# Designing a nanobody against a RelE/StbE toxin

The target is a type II toxin-antitoxin system mRNA interferase toxin of the RelE/StbE family, from Spirochaetota.

Target sequence: MTVKKYKINIYPSAEKDLLEIKEYFVNKLKTSPNNLFQKFYDSLDLLEFNPTIHSLVKDTYLNQLGYRMYPIDNFLVFYVIVNDEIQIHRFLYGKRDYLLIL

Starting nanobody, numbered sequentially: QVQLQESGGGLVQAGGSLRLSCAASGYSISRLVVGWYRQAPGKEREFVAAITVSGSTLYADSVKGRFTISRDNAKNTVYLQMNSLKPEDTAVYYCAAKESFRGLVTYWGQGTQVTVSS

Predicted starting complex, target first:
Amino acid sequence: MTVKKYKINIYPSAEKDLLEIKEYFVNKLKTSPNNLFQKFYDSLDLLEFNPTIHSLVKDTYLNQLGYRMYPIDNFLVFYVIVNDEIQIHRFLYGKRDYLLIL
Amino acid sequence: QVQLQESGGGLVQAGGSLRLSCAASGYSISRLVVGWYRQAPGKEREFVAAITVSGSTLYADSVKGRFTISRDNAKNTVYLQMNSLKPEDTAVYYCAAKESFRGLVTYWGQGTQVTVSS
């Protein structure tokens, strides 16, 4: 009985994004990002069950690179599927111009 | 390690309802991401629904609005409530589970048959 198994790979760029968000919450907002991060990690568990649940982005450039995206609160997760790997590339505040930073 | 046992399958008329159960042993269901898959004869296995440790859910488009996944940690069991059943829902339903985030092993139940007559 075979179901294709995908591995989550959080890229260094996304790890840096998580650190920057943590620093912003703690240093500027004086609050914990823990609820946001729990939602982020929950979303990764769901991706392992159904990696293509989110459509390819509509932007022609990002579409051709294979990007998919979905929201968590006011943030966007950007990922691609390459072979059996779900690569999490970015986790960005949703009002940023992600075309300039992807 | 983790053992999963499905139950609740059977024969039902179109428009009817069934509730499937996935009982876990050897591990706490509260630490597992649990999903349901189904496989009809001659077709590939397809995703149906999943529930995370925190209770977030995901449904295939074909079942959204008709099926509900839930978890009862006290009974160490995940349920799939299936309403408004259609003949195309006929399949063997499999429970699958893995440890949250970067769990390497997916555990599978033996499957339970659901047959929806027109």

Every structure and effect on binding described here is a computational prediction, plausible but not measured.

## The binder's CDR loops

Q: The starting design is the first incumbent, or running best, and the model cannot place it reliably, so its residues have no known partners. What follows from L58F+R102E, in CDR2 and CDR3?

A: The pair ranks worse. A larger ring and a reversed charge leave the placement uncertain, so contacts offer no explanation.

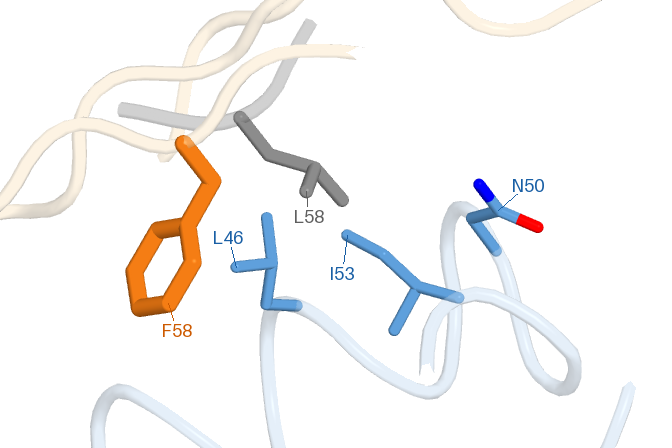
L58F near target L46, N50 and I53, with the old side chain in gray, the new one in orange and target residues in blue. Throughout, dashed lines are the polar contacts of just the one model drawn; the text goes by what most predictions agree on, which may be fewer bonds.

Q: What if the same CDR2 mutation comes with neutral amides in CDR3, as L58F+S100N+R102N?

A: This is also expected to hurt, and the binder remains unplaced. Both steps share L58F, but neither tests it alone.

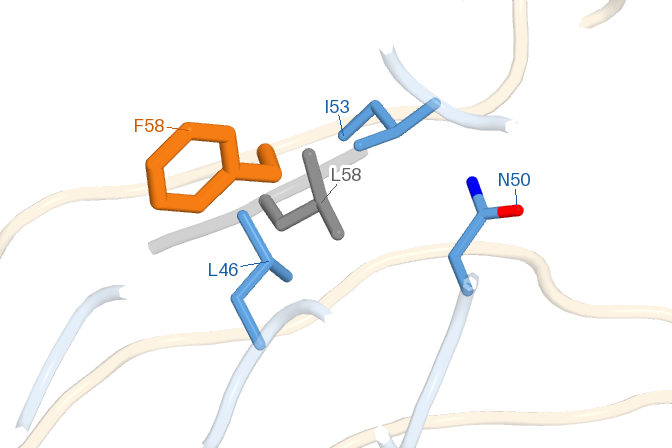
L58F with target L46, N50 and I53.

Q: G35L+F101S adds bulk in CDR1 and removes a ring from CDR3. How does it compare with the start?

A: It ranks worse, again without a dependable pose to interpret.

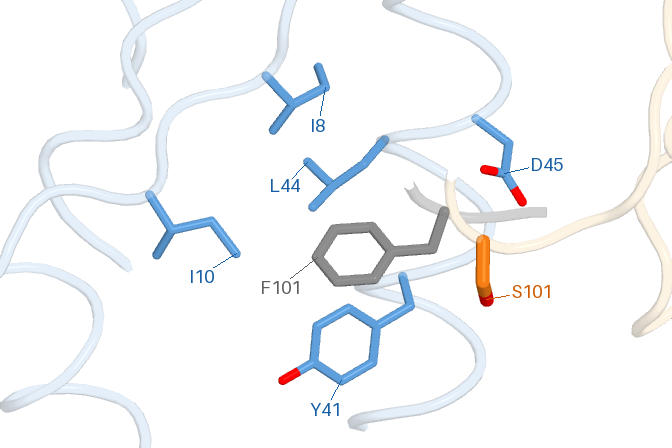
F101S with target I8, I10, Y41, L44 and D45.

Q: What does a more hydrophobic surface do, with A50L+T57I+K98F across CDR2 and CDR3?

A: The mutations are expected to hurt. Adding nonpolar side chains here does not settle the binder onto a site.

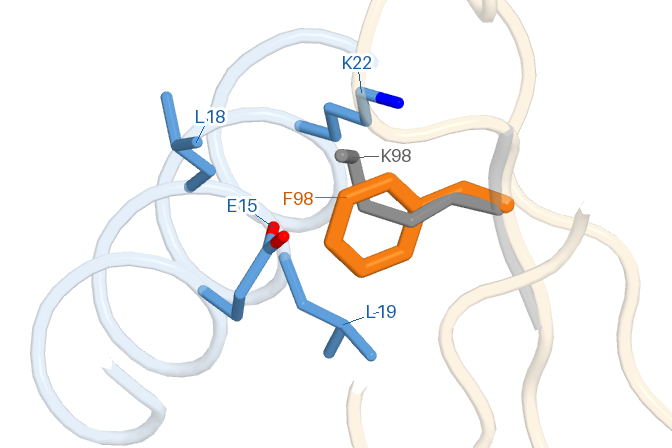
K98F with target E15, L18, L19 and K22, the old binder laid onto the new pose.

Q: How does A50S+L58I fare, adding a hydroxyl and shifting a side-chain branch in CDR2?

A: It ranks worse and its position stays uncertain, so the starting design remains the incumbent.

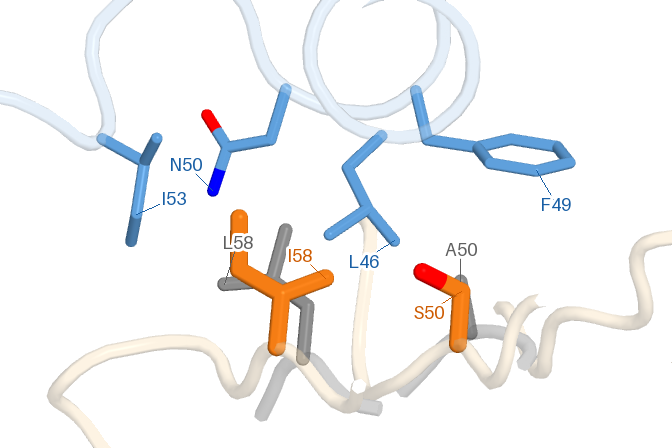
A50S+L58I with target L46, F49, N50 and I53.

## CDR2 and its neighbors

Q: S54G+S56L replaces two CDR2 serines, neither with an established partner. What happens?

A: The design ranks better and becomes the incumbent, now with a credible pose on a target helix. The backbone of binder G54 hydrogen-bonds to target D42, while binder L56 lies against target D42, S43 and L46. Glycine may let the loop bend toward the aspartate while leucine covers nonpolar surface.

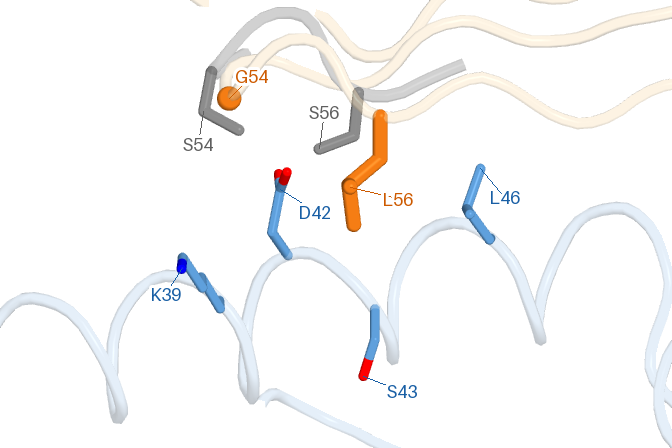
S54G+S56L with target K39, D42, S43 and L46.

Q: Binder F101 rests against target I8, I10, Y41 and L44, and its backbone bonds to target D45. What does L56S+F101L do, shrinking that side chain and withdrawing the new leucine?

A: It is expected to hurt, and the pose becomes unreliable again. Lost hydrophobic contact is a likely cause, though either mutation could be responsible.

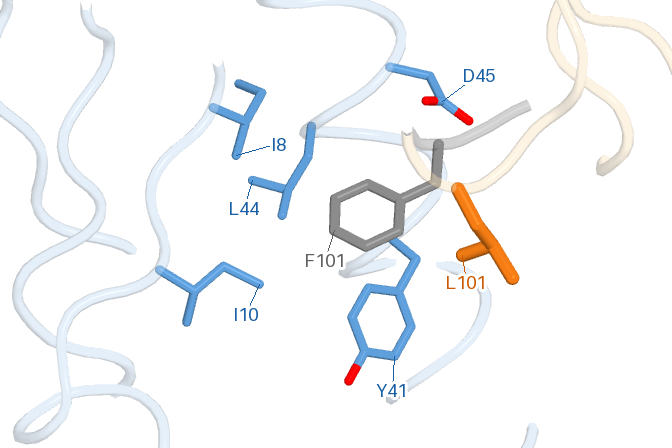
F101L with target I8, I10, Y41, L44 and D45.

Q: Binder T52 hydrogen-bonds to target D42 and touches target L46, while binder L58 meets target L46 and I53. What comes of T52S+L58W?

A: This ranks far better and is carried forward. Binder S52 keeps the threonine's contacts, and binder W58 spreads over target S43, L46, L47, I53, H54 and Y70. Binder F47 and K98 gain contact with target I53 and F49 respectively, while binder A50 leaves target F49 and binder F101 leaves target Y41. The broad indole ring probably supplies much of the gain by covering a largely nonpolar patch, although it is not tested alone.

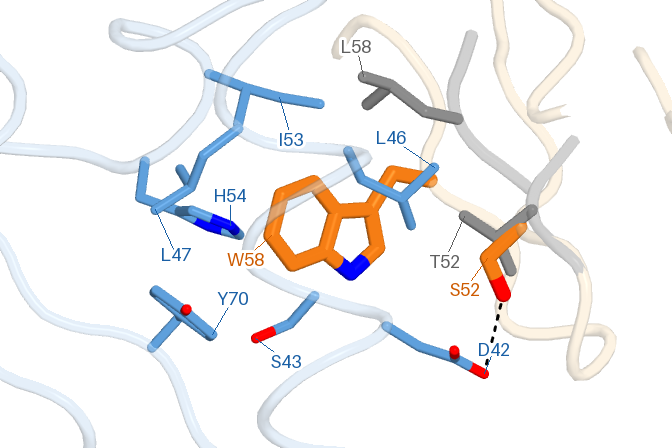
T52S+L58W with target D42, S43, L46, L47, I53, H54 and Y70.

## CDR3 and the flanking loops

Q: In CDR3, the backbones of F101 and L104 bond to target D45 and K5 respectively, and V105 has no steady partner. How does F101Y+L104D+V105I fare?

A: It is expected to help and becomes the incumbent. Binder Y101 keeps the backbone bond, D104 forms a salt bridge with target K5, and I105 reaches target V3 and F49. Binder A50 also returns to target F49. Charge pairing and fuller hydrophobic contact may both contribute.

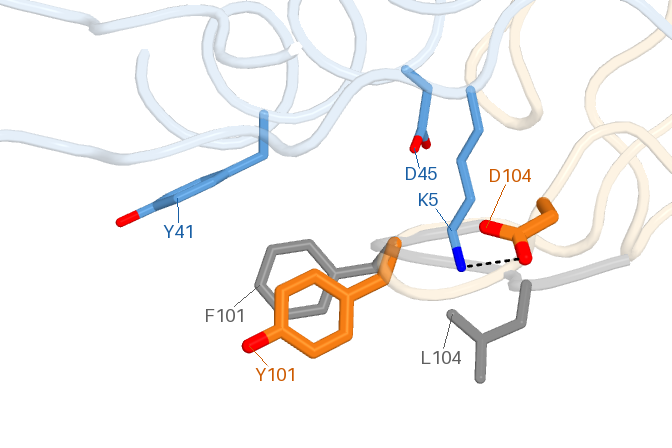
F101Y+L104D with target K5, Y41 and D45.

Q: Binder S52 bonds to target D42, and binder D104 pairs with target K5. What if both become amides, in S52N+D104N?

A: The design ranks far worse and can no longer be placed with confidence. Asparagine may be too bulky at binder position 52, and at 104 it cannot form a salt bridge. The step does not separate these effects.

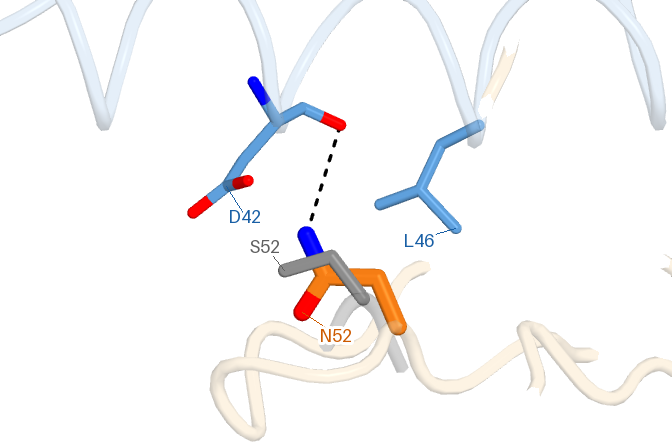
S52N with target D42 and L46.

Q: G35A+D104Y enlarges a CDR1 glycine that only grazes target F49 and replaces the acid paired with target K5. What is the result?

A: The pair is expected to hurt. Binder A35 meets target F49, but binder A50 and I105 lose it, and binder Y104 holds target K5 only through a backbone hydrogen bond. The added methyl seemingly fails to make up for the lost packing and salt bridge.

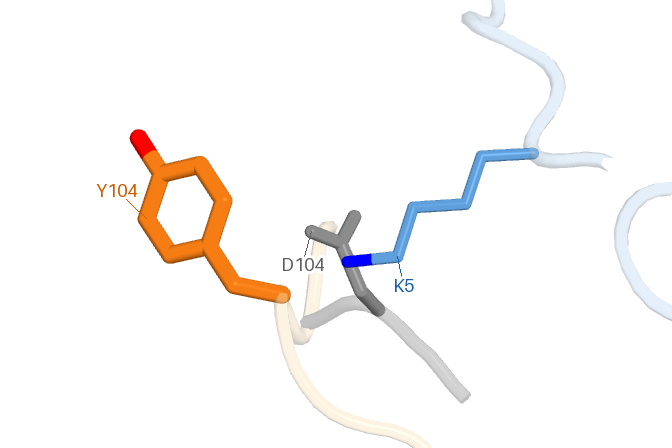
D104Y with target K5.

## CDR2 along the target helix

Q: Binder G55 brushes target D42, and binder W58 covers the patch around target L46 and I53. What does G55R+W58H do?

A: It ranks worse. Binder R55 forms no salt bridge with target D42, and binder H58 retains only target L46 and I53. Binder S52 also stops packing against target D42. The smaller, more polar ring probably leaves too much of the patch uncovered.

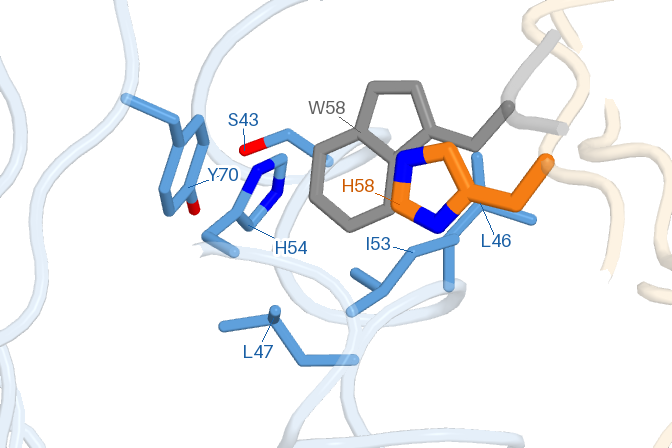
W58H with target S43, L46, L47, I53, H54 and Y70.

Q: Binder I51 has slight contact with target L46, and binder L56 lies over target D42, S43 and L46. How about I51S+L56M?

A: These mutations are expected to hurt. Binder M56 extends to target K39 and binder K98 gains contact with target D45, but binder D104 trades its salt bridge to target K5 for a backbone bond, and binder I105 leaves target F49. Isoleucine 51 usually faces a nanobody's core, so serine there may unsettle the loops, with consequences reaching CDR3.

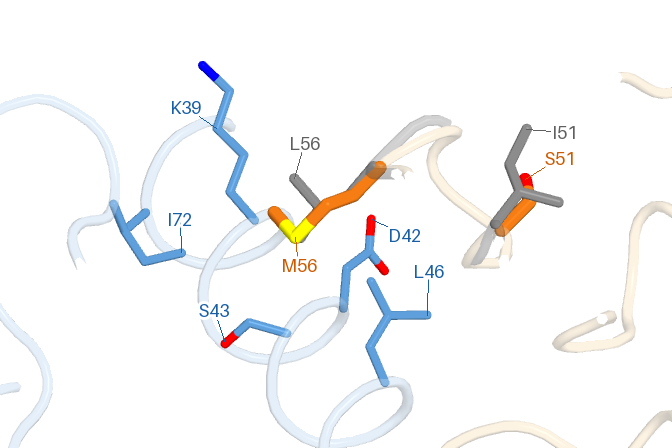
I51S+L56M with target K39, D42, S43, L46 and I72.

## CDR3 and the target's charged residues

Q: Binder V53 skims target D42, and binder S100 hydrogen-bonds to target D45. What follows from V53T+S100A, which adds one hydroxyl and removes another?

A: The design ranks better and takes over as incumbent. Binder T53 and A100 touch those aspartates only lightly, and binder D104 now sits near the like-charged target E48. These changes do not explain the gain, but they suggest the serine's bond is dispensable.

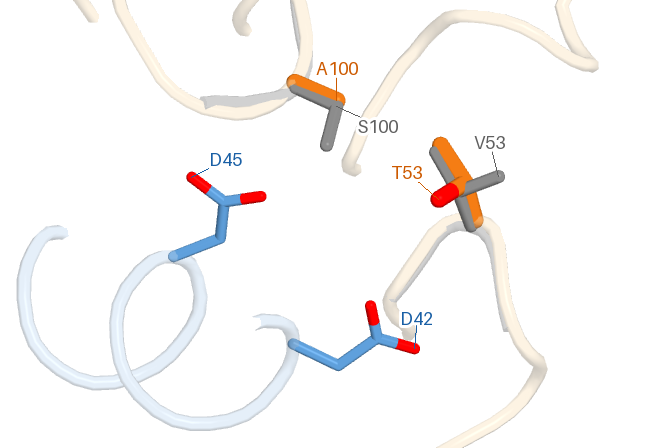
V53T+S100A with target D42 and D45.

Q: Binder Y101 now hydrogen-bonds to target Q38 as well as making its backbone bond to target D45. Binder D104 pairs with target K5, close to target E48. What does Y101L+D104E change?

A: It ranks about the same, so the incumbent stays. Binder L101 keeps only the backbone bond, while binder E104 preserves the salt bridge without the close approach to target E48. A lost bond and relieved repulsion may cancel, or both may matter little.

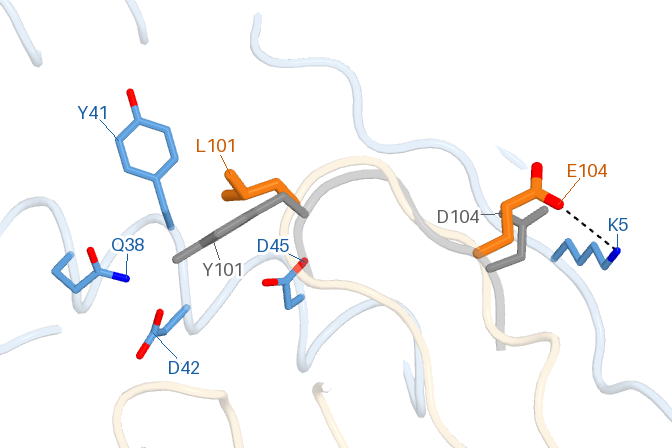
Y101L+D104E with target K5, Q38, Y41, D42 and D45.

Q: Binder K98 forms salt bridges with target D45 and E48 and lies against target E48 and F49. How does K98R+Y101M fare, which also removes the tyrosine bonded to target Q38?

A: It is expected to hurt. Binder R98 keeps the bridge to target E48 and contact with target F49, but loses the bridge to target D45. Binder M101 keeps only its backbone bond, and binder F47 and A50 leave target F49. Since the previous step tolerates losing the tyrosine, a poor fit of the bulkier arginine is the likelier cause.

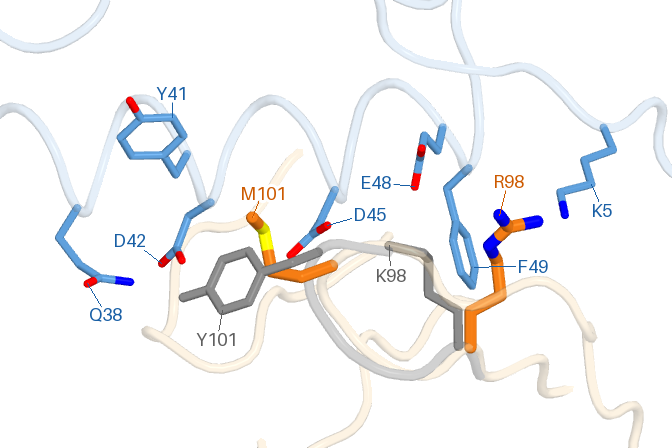
K98R+Y101M with target K5, Q38, Y41, D42, D45, E48 and F49.

Q: Binder A96 lies just within reach of target F49. What happens with A96V+K98H, which enlarges it and replaces the lysine bridging target D45 and E48?

A: The design ranks far worse. Binder V96 and H98 both contact target F49, but the salt bridges from position 98 vanish, and binder Y37 and I105 lose target V3. Histidine, short and mostly uncharged, probably cannot satisfy the two acids, and valine may add crowding.

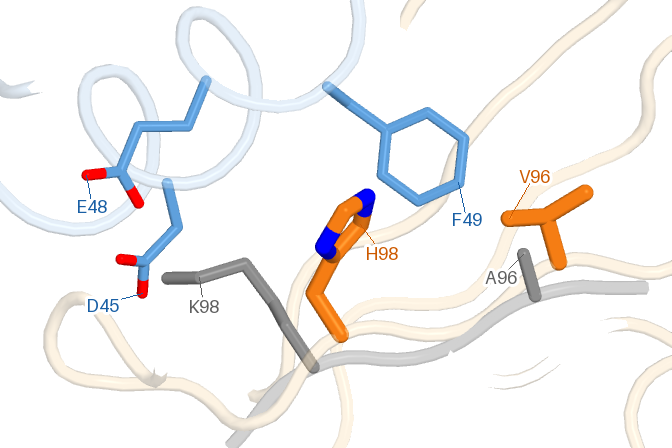
A96V+K98H with target D45, E48 and F49.

## The whole interface

The best design carries T52S+V53T+S54G+S56L+L58W+S100A+F101Y+L104D+V105I. It ranks far better than the start and has a confidently predicted interface.

Final sequence: QVQLQESGGGLVQAGGSLRLSCAASGYSISRLVVGWYRQAPGKEREFVAAISTGGLTWYADSVKGRFTISRDNAKNTVYLQMNSLKPEDTAVYYCAAKEAYRGDITYWGQGTQVTVSS

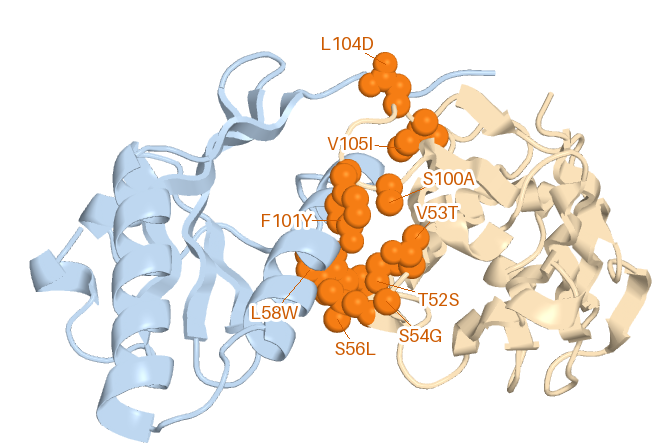
The final complex, with the target in pale blue, the binder in pale orange and side chains that differ from the start as orange spheres.

Q: What does this target want from a binder?

A: The predictions favor covering the target helix from Q38 to F49 and the surfaces beside it, though no mutation is tested alone. In CDR2, they favor a small hydroxyl at 52 and glycine at 54 to bond with target D42, leucine at 56 over target L46, and a broad tryptophan at 58 reaching target L47, I53, H54 and Y70.

In CDR3, they favor lysine at 98 between target D45 and E48, an acid at 104 facing target K5, and isoleucine at 105 against target V3 and F49. Position 101 bonds to target D45 through its backbone and appears to accept tyrosine or leucine in the mature interface. Binder V33, Y37, F47 and A50 help surround target F49, while framework R45, Y94 and W108 hold the target's N-terminus.

The predictions disfavor designs that shrink binder 56 or 58, put asparagine at 52 or serine at 51, remove the charge at 104, or replace the lysine at 98. An extra contact is not expected to help when it comes at the cost of these salt bridges or the packing around target F49.